# Side-chain changes in a nanobody designed against a Vibrionaceae acetyltransferase

A proline, the second of a pair in a glycine-rich loop, marked the chosen site on this Vibrionaceae acetyltransferase. Around it lay a helix bearing a glutamate and a tyrosine, a short glycine and cysteine stretch, and a separate tyrosine-proline-serine segment.

Target sequence: MYMIERATIDDIEKLVEIQVSAFENDRKQCGSGPPGFDSHEYQTQCLERYSYFVIKSSSNVVGGFYYSLSEENLSLIRLFVDPNFQRQGLGGNALNFLINQVRTGMYIELETPTFSVEVQRFYEKSGFQKVQRIQYPSGSSYLYRKLC

Starting nanobody sequence: EVQLVESGGGLVQPGGSLRLSCAASGVTSSINVMGWFRQAPGKGREFVATHSRYGSSSRTNYADSVKGRFTISRDNAGNSVYLQMNSLRAEDTAVYYCLFREYIERSPIGFYDYWGQGTQVTVSS

This is the structural model for those sequences.
Amino acid sequence: MYMIERATIDDIEKLVEIQVSAFENDRKQCGSGPPGFDSHEYQTQCLERYSYFVIKSSSNVVGGFYYSLSEENLSLIRLFVDPNFQRQGLGGNALNFLINQVRTGMYIELETPTFSVEVQRFYEKSGFQKVQRIQYPSGSSYLYRKLC
Amino acid sequence: EVQLVESGGGLVQPGGSLRLSCAASGVTSSINVMGWFRQAPGKGREFVATHSRYGSSSRTNYADSVKGRFTISRDNAGNSVYLQMNSLRAEDTAVYYCLFREYIERSPIGFYDYWGQGTQVTVSS
Repeated sequence: MYMIERATIDDIEKLVEIQVSAFENDRKQCGSGPPGFDSHEYQTQCLERYSYFVIKSSSNVVGGFYYSLSEENLSLIRLFVDPNFQRQGLGGNALNFLINQVRTGMYIELETPTFSVEVQRFYEKSGFQKVQRIQYPSGSSYLYRKLC
Repeated sequence: EVQLVESGGGLVQPGGSLRLSCAASGVTSSINVMGWFRQAPGKGREFVATHSRYGSSSRTNYADSVKGRFTISRDNAGNSVYLQMNSLRAEDTAVYYCLFREYIERSPIGFYDYWGQGTQVTVSS
């Protein structure tokens, strides 16, 4: 049984631990994962800046996600799951939770790099649509949106 | 557009030291990584060291093979990164590439990399 609850300061050490584990290959290959994945200080600031939730299995934190919310849309910033609990539908459960956080007519949106084909398939299977290609100096991403 | 200028490579004897520099221009993000990768002949590009910037806070990471010998630092403006390489060994011989990594904060998995042209480091007696 999985539960989604608002993260607290007491969760931060575990949330960093999970991200370090989830992004270990990136760290070993590239010297870094996503912004602040390994920083207690950065993740603590995320509690204040974003809506931050934990995913629990039997009272244990096994994942997390955070987003920002405006009047027009919800922007999903990060979603991560303990490698030992991946492929159990936790990503889909998190997306269902996000759908319940928005009113009819709002969008849920995110960006994913154009080279991340498997991640693109996951969001498309979940009802997101590719709406724009965003060019950055080093590469590009797709903006995905789901109308709720 | 971010552009990177590397300097400081050269020929040095085993046990010697070198200091690499990389200056970035066109930087617009306060959430980014600067660092160094290297490529020896016949091998893939491997991580050496990074300095991650999160607004006013930062983190460093090192490959196990250089930990304790190499030190990464960054200037106060955050647009230049330095690699102090001490106790150099023959296996440190490689082309060293400066990395600038721009995070996409709203992306759950996104970053984009810019690479320098490379500077040769040769450790030989």

All structures and binding outcomes came from computational prediction, and none was measured in the laboratory. Numbering ran sequentially along each chain, without an antibody numbering scheme. Every change was made in the binder, and each trial was compared with the best design so far, called the parent.

## Trial 1

With Y to P at position 54, P to L at 108 and Y to G at 112, predicted affinity fell sharply. In the parent, CDR2 residue Y54 lay against target P35, G36, S39 and Y42, while CDR3 residues P108 and Y112 met target E111 and Y136. The variant had no reliable pose. Removing aromatic surface while altering backbone flexibility may have disrupted the fit.

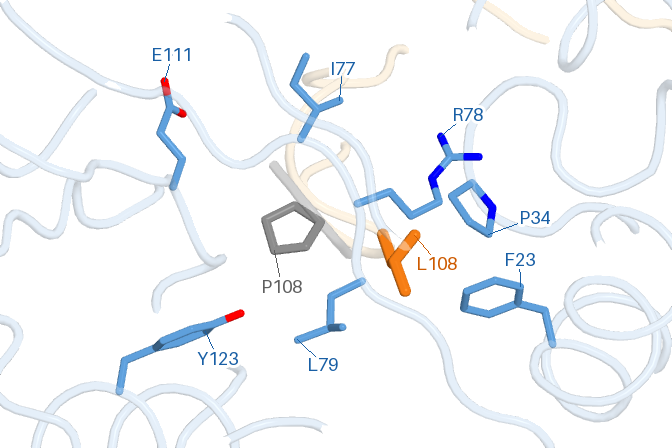
P to L at position 108, overlaid on the parent's pose near target P34, R78 and E111, with the old side chain gray, the new one orange and target residues blue. Here and below, any dashes link polar atoms that lie close in one sampled model; the text goes by what most predictions agree on, which may be fewer bonds.

## Trial 2

Given Y to M at position 54, E to Y at 102 and I to A at 109, the binder was predicted to bind far less readily. Binder E102 had no consistent partner, but I109 had rested on target P113. Alanine offered less nonpolar surface there, and methionine lacked the flat ring of Y54. These remained possible causes, since no dependable pose emerged.

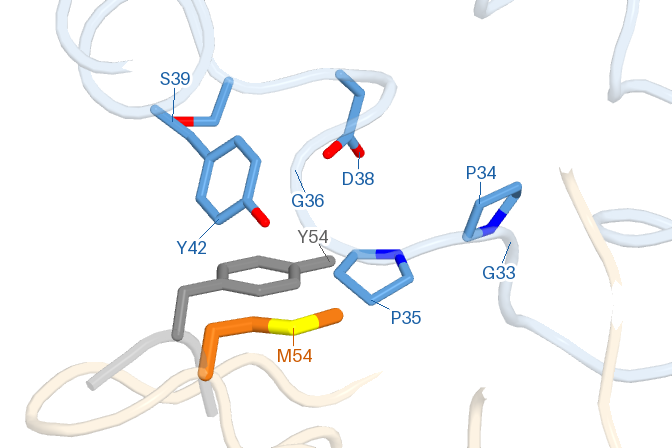
Y to M at position 54, with target P35, G36, S39 and Y42.

## Trial 3

With Y to F at position 54 and P to Y at 108, the modelled grip was much weaker, and the binder could not be placed with confidence. Phenylalanine kept the ring that had covered target P35 but lacked its hydroxyl. Tyrosine put a bulky group where a compact proline had met target E111. Their effects could not be separated.

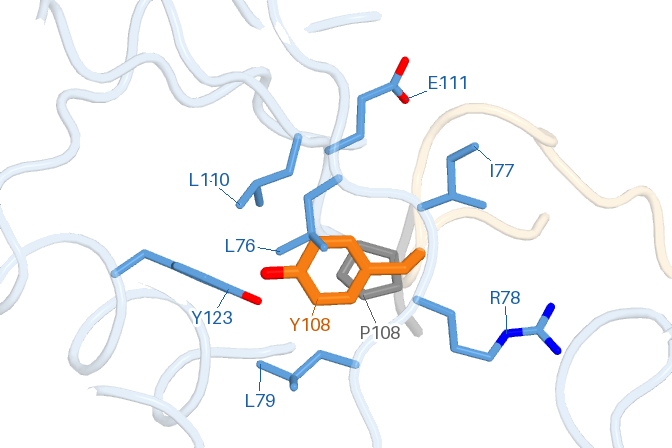
P to Y at position 108, overlaid on the parent's pose near target I77, R78 and E111.

## Trial 4

The pairing of R to I at position 106 and Y to V at 112 worsened predicted binding greatly, leaving no trustworthy pose. Binder R106 had only grazed target S75, L76 and I77, whereas Y112 had packed against target Y136. Both replacements were β-branched and nonpolar, which may have suited this part of CDR3 poorly.

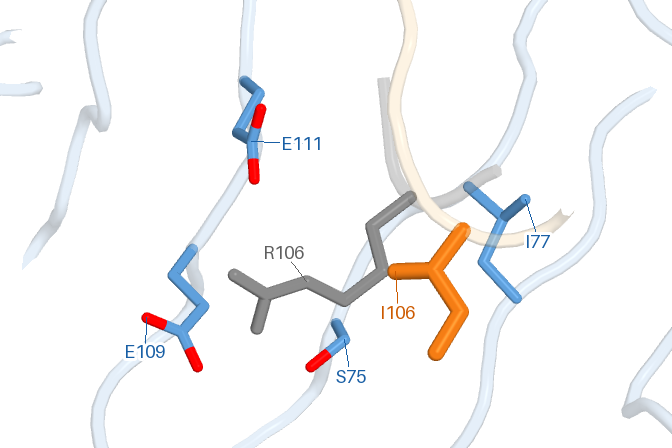
R to I at position 106, with target S75, I77, E109 and E111.

## Trial 5

The prediction was that Y to W at position 54, S to D at 57 and F to Y at 111 strengthened binding. Binder W54 covered target P35, G36, F37 and Y42 and hydrogen-bonded to D38, plausibly because indole combines a broad face with an NH donor. Binder D57 bonded to target S39, despite lying near the like-charged E41, and Y111 made a backbone hydrogen bond to target S138. Neither position had held a steady contact before. Binder Y103 lost its contacts with target S32 and P34. The changes went forward together as the new parent.

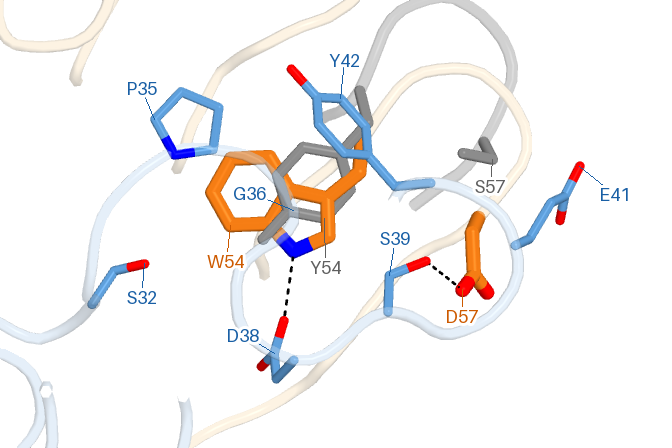
Y to W at position 54 and S to D at 57, with target P35, D38, S39, E41 and Y42.

## Trial 6

Predicted binding after T to R at position 50, R to W at 59 and I to Q at 109 was far below the parent's. Binder T50 had hydrogen-bonded to the backbone of target G31, but the longer arginine found no steady partner. Binder W59 traded a bond to the backbone of target D38 for packing on E41 and Y42, while Q109 still met target P113. The pose shifted, suggesting a poor fit for the larger residues, and a new salt bridge from binder R106 to target E111 did not compensate.

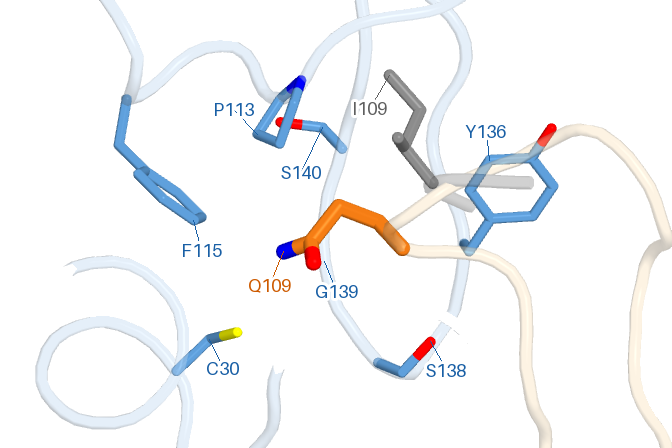
I to Q at position 109, with target P113, F115 and Y136.

## Trial 7

With V to I at position 33, S to D at 52 and R to K at 101, computed affinity dropped steeply and no convincing pose remained. Binder V33 and S52 had only brushed target S32, while R101 had bonded to the backbone of target C30. Aspartate may have brought charge into a confined space, and lysine may not have reproduced arginine's bonding geometry.

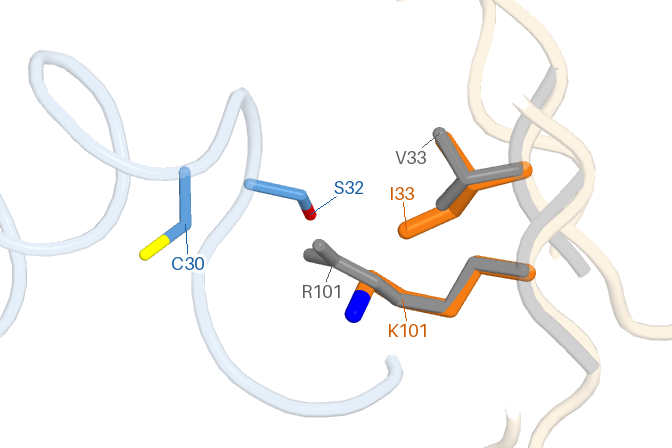
R to K at position 101 and V to I at 33, overlaid on the parent's pose near target C30 and S32.

## Trial 8

Carrying R to K at position 53, W to Y at 54 and D to S at 57, the binder was expected to bind much less readily. Binder R53 had no regular partner. The other changes restored the starting residues, removing the indole bonded to target D38 and the carboxylate bonded to target S39. No reliable pose showed which loss mattered.

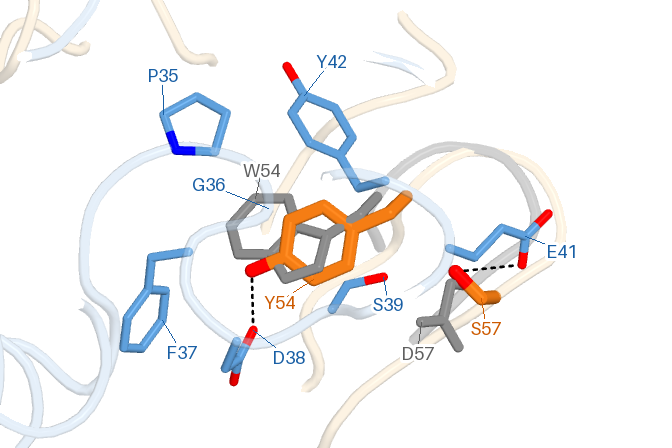
W to Y at position 54 and D to S at 57, with target P35, D38, S39 and Y42.

## Trial 9

With V to I at position 33 and W to Y at 54, the predicted grip was far poorer. Binder I33 grazed target S32, as valine had. Y54 kept the hydrogen bond to target D38 and packed on G36, S39 and Y42, but no longer covered P35. Binder I31 also lost contact with that proline. This suggested that the bond alone was insufficient without a ring broad enough to cover the loop.

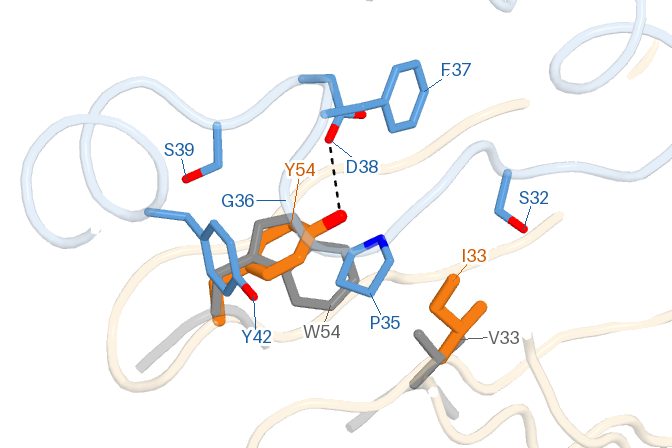
W to Y at position 54 and V to I at 33, with target S32, P35, D38 and Y42.

## Trial 10

The combination of V to I at position 33, S to T at 56 and Y to T at 112 improved predicted binding and became the parent. Each position kept its target partner: I33 brushed S32, T56 bonded to E41, and T112 packed on P137. Elsewhere, binder S107 gained a hydrogen bond to target Y136, and D113 a backbone bond to target S138. Bonds from binder R101, Y103 and S107 to target C30, G33 and E111, respectively, were lost. The smaller residue at 112 may have let CDR3 resettle. The tolerance of I33 here also pointed toward position 54 as the problem in trial 9.

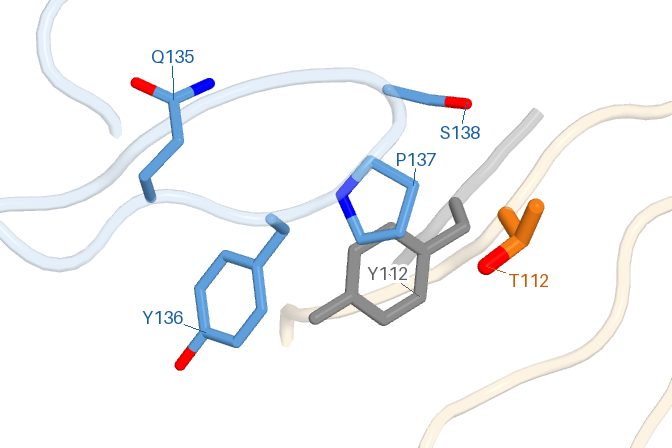
Y to T at position 112, with target Y136, P137 and S138.

## Trial 11

The model indicated that T to N at position 56, Y to V at 103 and D to T at 113 weakened binding greatly. Binder N56 lost the hydrogen bond to target E41, and T113 lost the backbone bond and packing at target S138. Binder V103 still met target P35. A hydroxyl, present in both serine and threonine at 56, probably suited the glutamate better than an amide did.

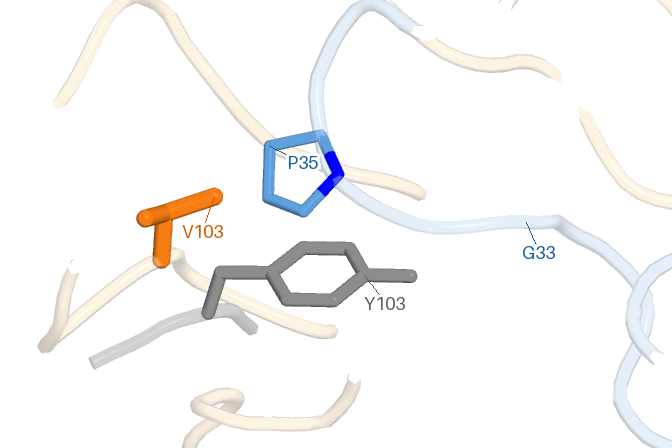
Y to V at position 103, with target G33 and P35.

## Trial 12

After W to H at position 54, I to V at 104 and S to L at 107, modelled binding was much worse than the parent's, without a credible pose. Histidine offered less surface than the indole on target P35. Valine shortened a side chain resting on target Y136, and leucine removed the hydroxyl bonded to that tyrosine. Any of these could have contributed.

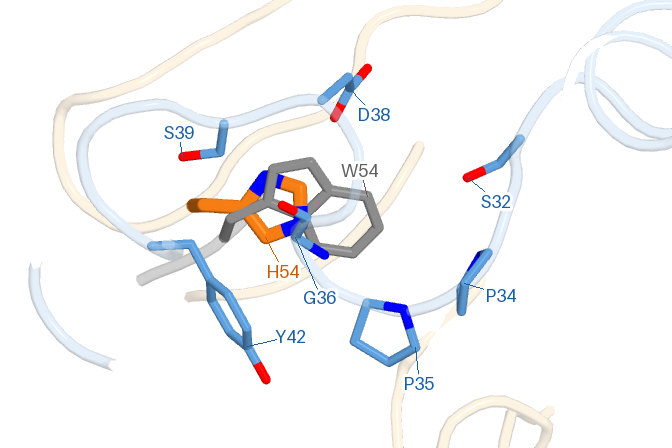
W to H at position 54, with target P35, G36, D38 and Y42.

## Trial 13

With D to N at position 57 and S to E at 107, predicted affinity declined steeply. Binder N57 kept the bond to target S39 and relieved the like-charge pairing with E41. Binder E107, however, lost serine's contacts with target Y136 and lay near target E111. Repulsion between these glutamates was a plausible cause, although it was not tested alone.

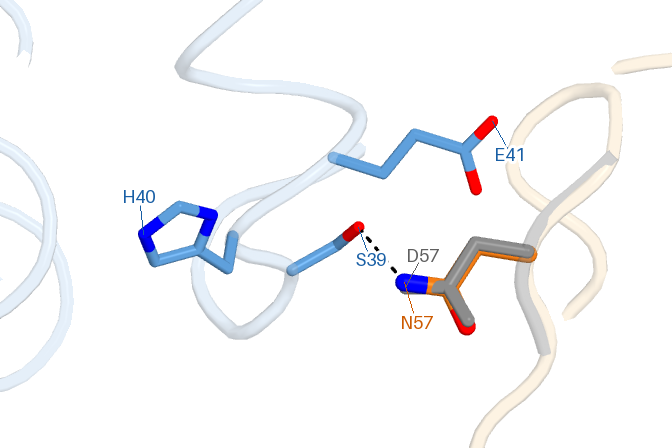
D to N at position 57, with target S39, H40 and E41.

## Trial 14

Bearing W to M at position 54, I to L at 104 and Y to T at 111, the binder was computed to bind far less readily. Binder L104 still met target Y136 and T111 hydrogen-bonded to target S138, but M54 merely skimmed the loop that tryptophan had covered. The pose shifted, and framework residues F37 and F47 lost their packing on target C30, K28 and G31. A flexible chain seemed a poor substitute for the indole.

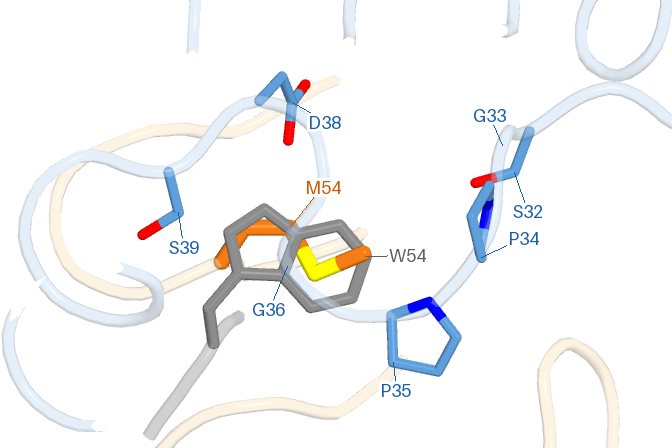
W to M at position 54, with target S32, P35 and D38.

## Trial 15

With R to G at position 106 and P to T at 108, the predicted grip improved, and this variant became the parent. Neither residue at 106 had a steady partner, whereas T108 packed on target P35, which proline had only grazed. Adding glycine and removing proline may have freed CDR3 to reach it. The gain came despite the loss of contacts between binder S107 and target Y136.

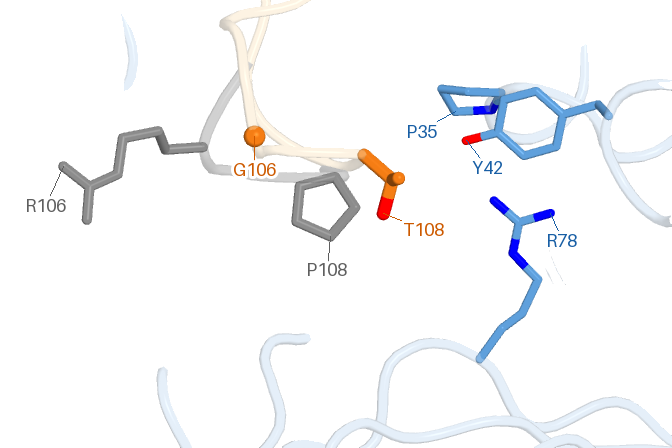
P to T at position 108 and R to G at 106, with target P35, Y42 and R78.

## Trial 16

Together, I to L at position 104, S to T at 107 and Y to M at 111 worsened predicted binding. Binder L104 stayed on target Y136, and T107, like serine, made only glancing contact. M111 retained a backbone bond to target S138 but lost tyrosine's packing there. That loss may have mattered, although contacts gained elsewhere left the explanation incomplete.

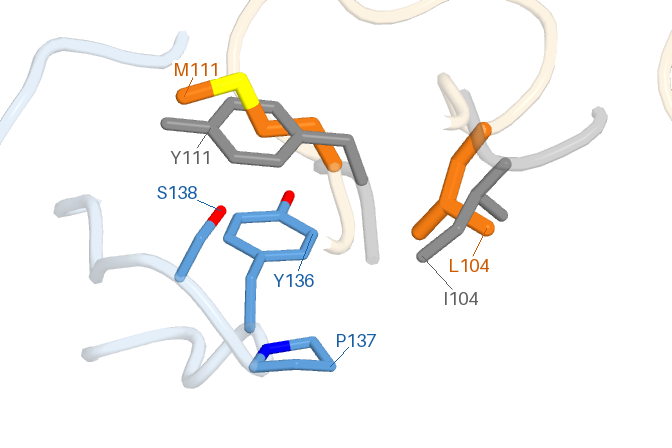
Y to M at position 111 and I to L at 104, with target Y136, P137 and S138.

## Trial 17

The expectation from the model was that I to F at position 31 and Y to S at 103 weakened binding severely. In CDR1, F31 left target P35 and only brushed Y42 and Q45. Binder S103 still touched the proline, but T108 moved from it to target I77, and the hold of binder Y111 and D113 on target S138 loosened. Thinner packing around P35 probably contributed.

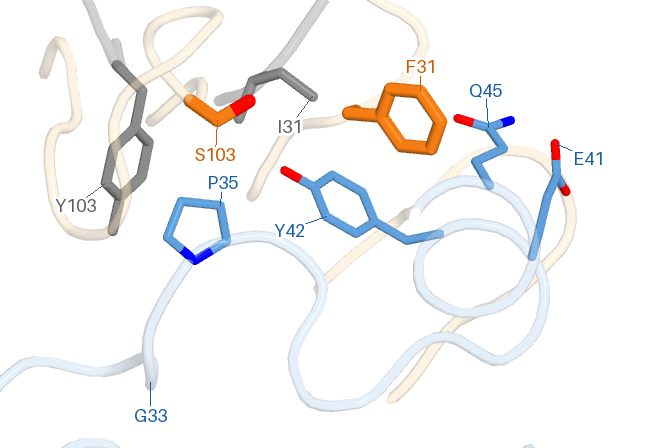
I to F at position 31 and Y to S at 103, with target P35, Y42 and Q45.

## Trial 18

Predicted binding after Y to F at position 103, Y to W at 111 and T to V at 112 was below the parent's. Binder F103 and V112 preserved the packing on target P35 and P137. W111 lost the backbone bond and packing at target S138, perhaps because it was too bulky, and binder T108 again left target P35.

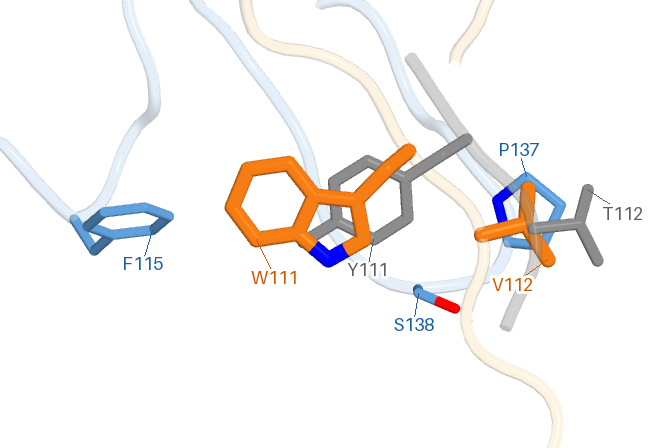
Y to W at position 111 and T to V at 112, with target F115, P137 and S138.

## The final design and what the target favored

The best design came from trial 15. It combined I33, W54, T56, D57, G106, T108, Y111 and T112, had a confidently modelled interface, and was predicted to bind far better than the start.

Final sequence: EVQLVESGGGLVQPGGSLRLSCAASGVTSSINIMGWFRQAPGKGREFVATHSRWGTDSRTNYADSVKGRFTISRDNAGNSVYLQMNSLRAEDTAVYYCLFREYIEGSTIGYTDYWGQGTQVTVSS

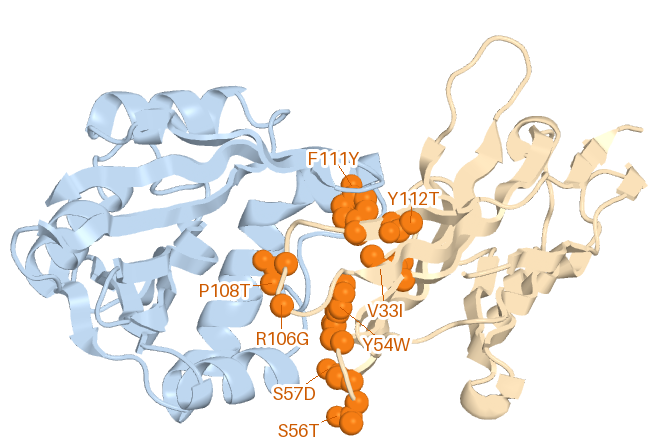
The final complex, with the target pale blue, the binder pale orange and side chains differing from the start as orange spheres.

Because changes always came in groups, preferences at single positions remained inferences. The predictions favored enclosing target P35 with binder W54, I31, Y103 and T108, with the indole also reaching target Y42 and bonding to D38. Nearby, they favored short polar binder residues: a hydroxyl at 56 for target E41 and an acceptor at 57 for target S39. Binder R59 held target D38, while T50, F37 and F47 lay against target K28, C30 and G31.

Along target Y136 to S138, the favored arrangement was aliphatic I104, compact T112, and backbone hydrogen bonds from Y111 and D113. The predictions disfavored variants that replaced W54 with something smaller, enlarged binder positions 31, 50 or 59, or placed an acidic side chain near target E111.